Tuning a minibinder against a Roseomonas acroporae restriction endonuclease

The binder covers a helical surface on a restriction endonuclease from Roseomonas acroporae, where valine, isoleucine and leucine side chains lie among acidic residues, an arginine and several uncharged polar groups.

Target sequence (possibly one domain of the protein): MDAATFLAVLRKLRRHPGPAGPAPHKPLMLLYALVQLRQHGRHRIGYRDADRVVGSLLARNASAGTRARVADPFLRLETDGIWQVELADRVEVLDGGGNGRPAILARLDPQAGFSDPILALLRHCPALVDEAINQLLDDNFPQDGHSAIITALGTDGAAG

Starting binder, 63 residues: PSEGTREERERIERELDRLSARAAAIAASSGSSAEKERQLARLRRARRRLRRRLIRLILSDPQ

Modelled complex:
């Protein structure tokens, strides 16, 4: 996958529609992975860290009908063809309706992130990381909130 | 973040606020719709450039 195709995938994410537009869960998860890669060199994010960081941002912006759960975007980004969750058994983490089970995911704390081909692309084109961040922000979030989102997503998992 | 980076971020945020206030004043002013749209488009581009610079500063100083 080349850079143009990658950016196009980010614009066509499979998402639920909402009253204010498509749900922000997948864009925030992708932004978290991009910021962790950009600032800390992390190729993978853990479910528990994602739940805390992305979940807090979702909760701060929760309007009626918006859930602050990250289980489904953490797992379902694989369907967009750019993401990989490191799991031994996917049946265990899904309920009977195909939704992620937050308690099981929190216990297992699986790692996820961009697929290996996408990681190679981002390493080859470092400017693409910043372009993807800016595109996700411009397409999915009001301009006044961009700096606060990026600052929150850059939090290291360590106390501090 | 370093003190110099924090000061530059704050300076950019103040300039973004000034441009937003100017955009609101233009939108509220009397004048042709075409002239107002040209001015607002120019301000949108300037604000976008400043915001992208702010995001880059934040990304480059992850404190």

Every structure and outcome here is a computed prediction, with no binding measurement behind it.

The starting design, our first working design, meets the target through helix 2. Binder I55 rests against target L137, H146, S147 and I150, and binder L59 against target V35, R38, I133 and I150. Binder R48 and R52 form salt bridges with target D138, while binder S60 hydrogen-bonds to target R38. All mutations are in the binder.

1. With R56E, the binder is predicted to hold the target far less firmly. Binder R56, on helix 2, only grazes target D130, and the variant cannot be placed reliably on the target. A glutamate here may be repelled by that aspartate, so charge could matter even where direct contact is slight.

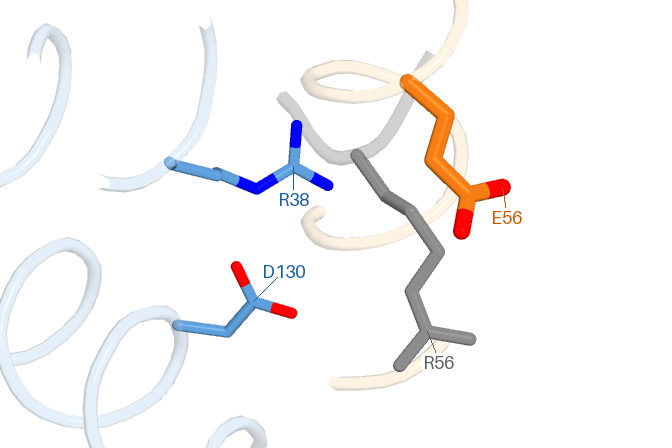
R56E near target R38 and D130, with the old side chain in gray, the new one in orange and target residues in blue. These views use one predicted model apiece and draw its polar contacts as dashes; the description keeps to bonds found in a majority of the models.

2. Variant R44N is predicted to preserve affinity. Neither arginine nor asparagine makes lasting contact with the target from this helix 2 position. Binder R51 stops leaning on target H146, apparently at little cost. With nothing gained, the working design stays as it is.

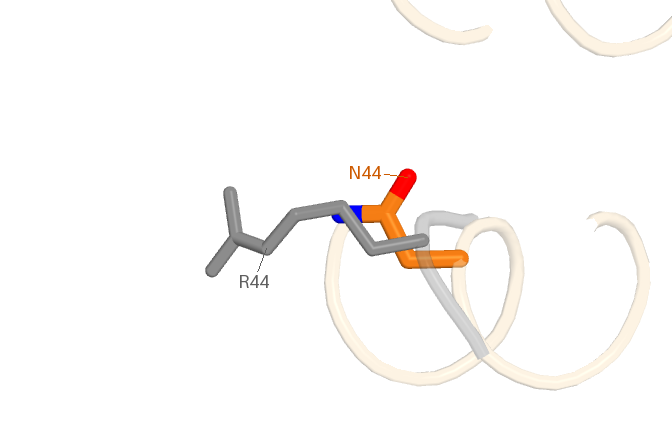
R44N, with no target residue near enough to draw.

3. For binding to the target, R51M with P62G is computed to be detrimental. On helix 2, methionine keeps the arginine's contact with target H146 but cannot supply its hydrogen bond to target Q143. In the binder's tail, glycine only brushes target Q39, where proline had rested. The binder shifts and finds new polar contacts, but its R52 loses the salt bridge to target D138 and its I55 leaves target L137. Either mutation could be responsible.

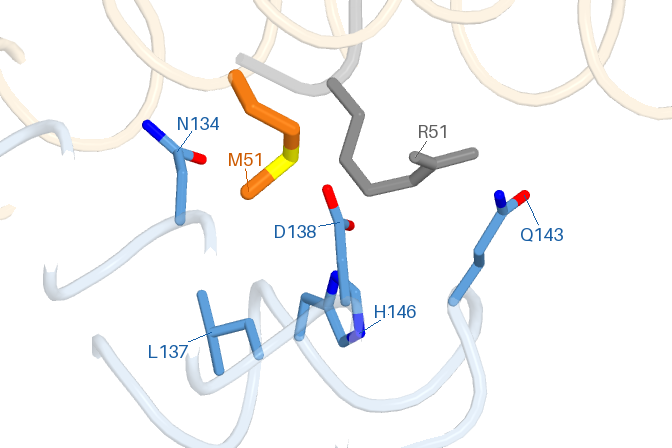
R51M beside target N134, L137, D138, Q143 and H146.

4. With R9I and L59N, modelled binding comes out far weaker than for the working design. No convincing bound arrangement emerges. Binder R9, on helix 1, hardly reaches target T151, whereas binder L59 nestles among target V35, R38, I133 and I150. Putting a polar amide into that largely nonpolar setting is the likelier cause, although the pair does not prove it.

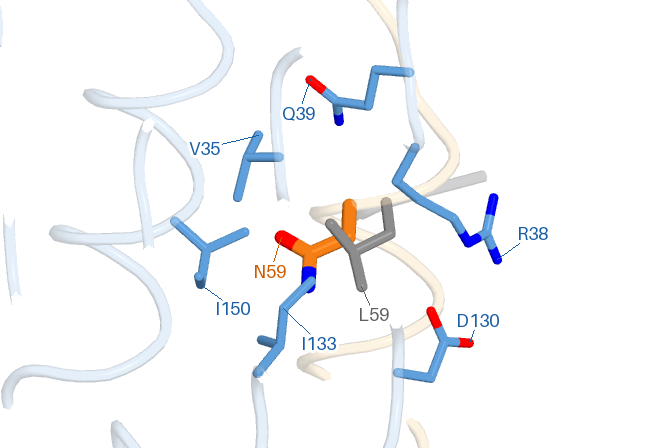
L59N overlaid on the earlier pose, among target V35, R38, Q39, I133 and I150.

5. Applied to this binder, R47K with I58T is predicted to be detrimental to binding. Both sit on helix 2, and lysine skims target Q143 just as arginine did. Threonine keeps the backbone hydrogen bond to target Q39 and the contact with target I150, but loses isoleucine's packing against target S147. That suggests a cost to making position 58 smaller and more polar.

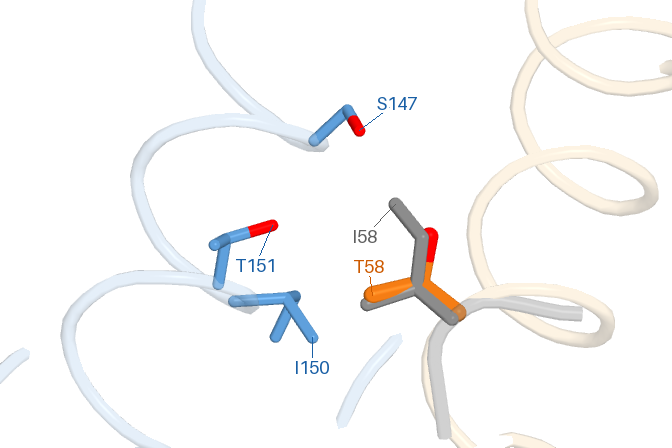
I58T next to target S147, I150 and T151.

6. The predicted effect of L59S on binding, judged against the working design, is a large reduction. The binder no longer settles into a dependable position, and this time the leucine is the only residue changed. Serine is probably too small and polar to cover target V35, I133 and I150. Leucine's hydrogen bond to target Q39 uses the backbone, which serine also has, so side-chain packing looks like the essential contribution.

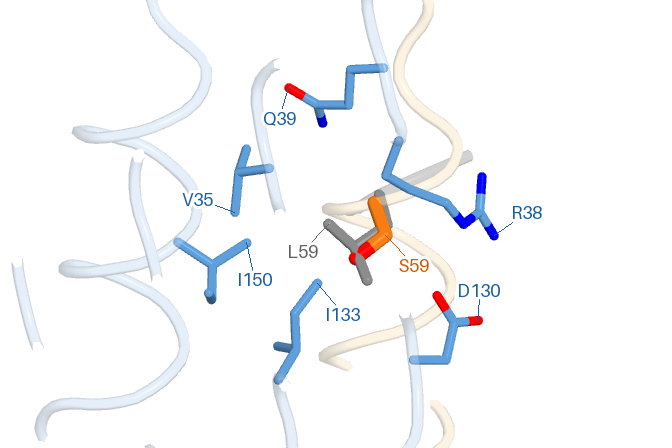
L59S overlaid on the earlier pose, among target V35, R38, Q39, I133 and I150.

7. With I55S and P62L, the binder is expected to grip the target far less firmly. The modelled complex is too uncertain to give new contacts. Serine removes much of the nonpolar surface that binder I55 laid against target L137 and I150, a plausible cause, but replacing the tail proline beside target Q39 may also contribute.

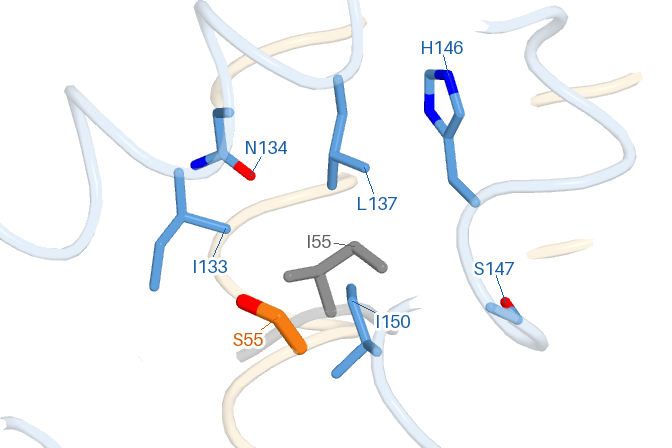
I55S with target I133, N134, L137, H146, S147 and I150.

8. The variant carrying R9Q and L59Y is predicted to lower affinity. The binder adopts a different pose in which neither new residue keeps contact with the target. Tyrosine offers plenty of nonpolar surface, yet it may be too bulky for the leucine's place among target V35, I133 and I150. Losing binder R9's faint contact with target T151 seems less important.

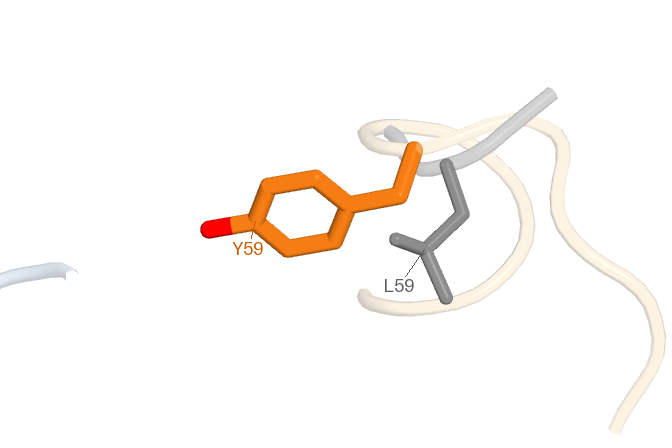
L59Y, with the old binder overlaid on the new pose and no target residue near enough to draw.

9. For target binding, R52L with I55Y is computed to be strongly detrimental. No trustworthy pose is found. Leucine cannot replace the salt bridge from binder R52 to target D138, and a tyrosine ring one helical turn along may crowd target L137 and I150. The two effects cannot be separated here.

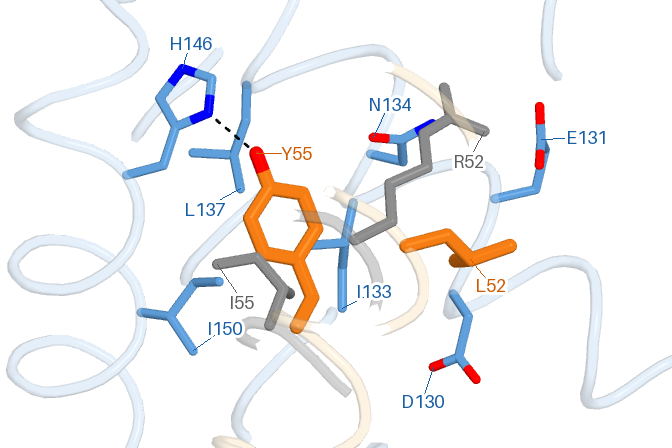
I55Y and R52L near target D130, E131, I133, N134, L137, H146 and I150.

10. With I55V, predicted binding comes out about equal to that of the working design. Valine, one carbon smaller, stays against target L137 while giving up target H146, S147 and I150. A branched nonpolar side chain reaching that leucine may therefore be enough. The mutation is not carried forward.

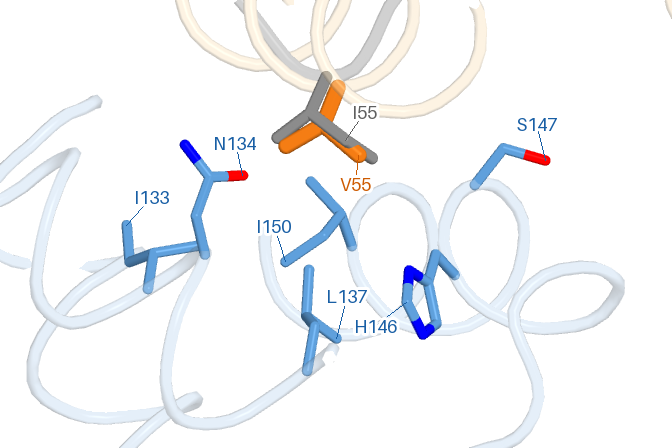
I55V with target I133, N134, L137, H146, S147 and I150.

11. Applied together, R52Q and L59H are predicted to be highly detrimental to binding. The binder's placement becomes uncertain. Glutamine lacks the charge that paired with target D138, and histidine brings a polar ring toward target V35 and I150. Given the result for L59S, losing the leucine could be sufficient, so this says little about glutamine at 52.

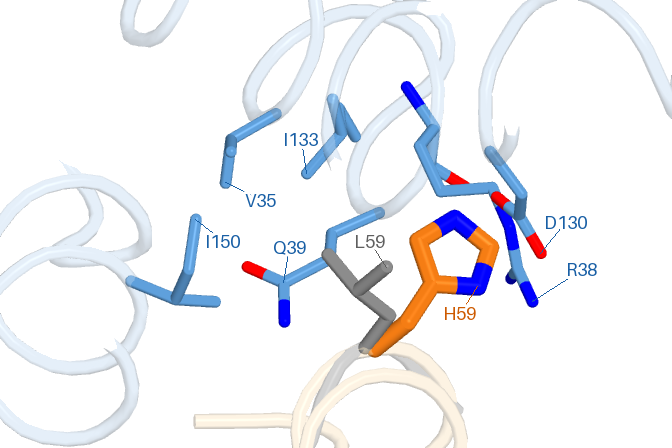
L59H overlaid on the earlier pose, among target V35, R38, Q39, I133 and I150.

12. The computed effect of R52H on binding, relative to the working design, is an improvement. Histidine keeps the packing against target N134 and trades the salt bridge with target D138 for a hydrogen bond and close contact. Binder R51 now pairs with that aspartate, binder I55 reaches target N134, and binder R56 rests on target D130, although some packing against target H146 and S147 goes. The compact ring may let neighbouring side chains settle more favorably. R52H joins the working design.

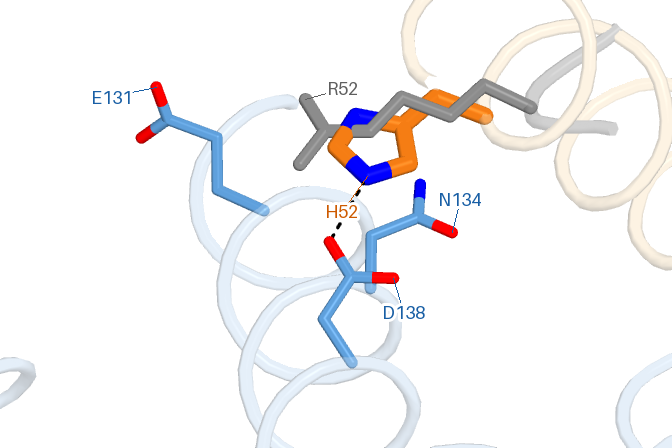
R52H beside target E131, N134 and D138.

13. With L59Q and S60E, the binder is predicted to hold the target much less firmly. There is no reliable complex to inspect. Glutamate could in principle pair with target R38, the serine's hydrogen-bond partner, but glutamine puts another polar group where leucine covered nonpolar surface. That probably dominates, leaving the effect of S60E unknown.

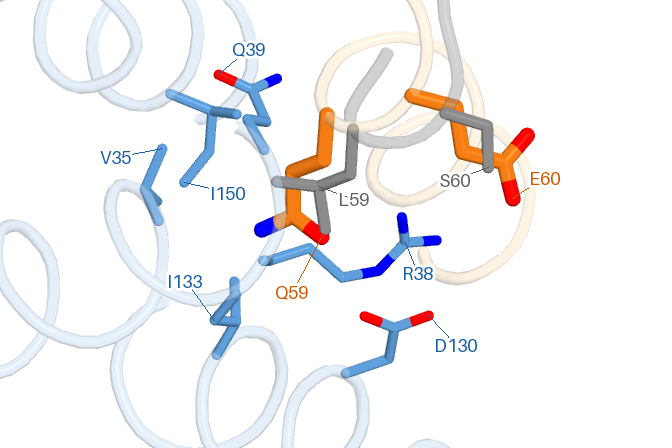
L59Q and S60E overlaid on the earlier pose, near target V35, R38, Q39, I133 and I150.

14. The variant carrying R53A and S60D is predicted to enhance affinity. At the end of helix 2, aspartate turns serine's hydrogen bond with target R38 into a salt bridge. Position 53 has no lasting target contact before or after. On helix 1, binder E13 and L16 engage target S147 and Q143 respectively, while binder R51 lets go of target Q143 and binder H52 loses its hydrogen bond to target D138. The new charge pair is an appealing explanation, but alanine could help indirectly by favoring the helix. Both mutations are kept.

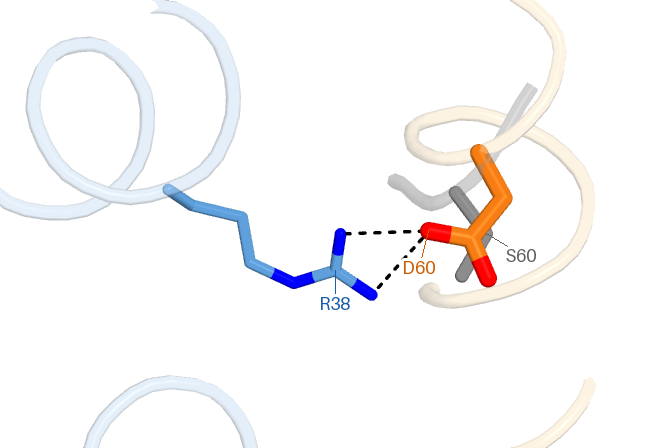
S60D beside target R38.

15. For binding to the target, R44N with R47Y is modelled as detrimental. In the current working design, binder R47 forms a salt bridge with target D138 and a hydrogen bond to target Q143. Tyrosine merely lies against that glutamine, and the recent helix 1 contacts disappear despite some gains along helix 2. Position 44 still makes no steady contact and R44N was neutral earlier, so suspicion falls on R47Y.

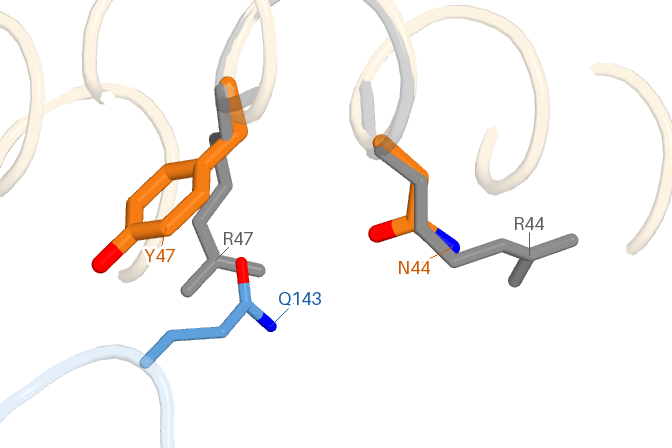
R47Y and R44N with target Q143, the old binder overlaid on the new pose.

16. With I26V and R47Y, computed binding comes out far weaker than for the working design. Tyrosine hydrogen-bonds to target H146 and the backbone of target Q143, but the arginine's salt bridge is gone and binder L16 again leaves target Q143. Binder R48 picks up target D138, apparently without compensating. Position 26, on helix 1, has no steady target contact with either side chain, so the contacts do not explain why this drop exceeds the previous one.

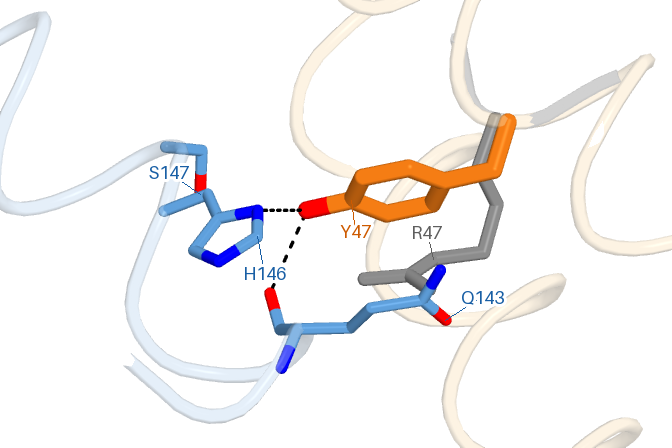
R47Y with target Q143, H146 and S147, the old binder overlaid on the new pose.

The best design carries R52H, R53A and S60D. It is predicted to bind far better than the start, with a confidently modelled interface.

Final sequence: PSEGTREERERIERELDRLSARAAAIAASSGSSAEKERQLARLRRARRRLRHALIRLILDDPQ

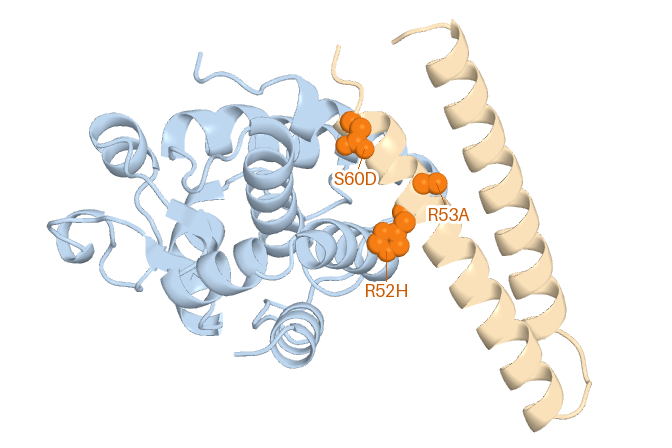
The whole final complex, with the target in pale blue, the binder in pale orange and side chains that differ from the start as orange spheres.

For this target, the predictions favor an aliphatic core on binder helix 2: leucine at 59 against target V35, R38 and I150, isoleucine or valine at 55 against target L137, and probably isoleucine at 58 against target S147 and I150. Around that core they favor histidine at 52 beside target N134, arginines at 47 and 51 facing target D138, and aspartate at 60 facing target R38, the last tested only alongside alanine at 53. Binder E13, L16, D17 and S20 add hydrogen bonds from helix 1 to target S147 or Q143.

The predictions argue against serine at binder position 59 and glutamate at 56. Less directly, since the evidence comes from paired mutations, they also discourage other polar or aromatic residues at 59, serine or tyrosine at 55, and uncharged replacements for the arginines at 47 and 51.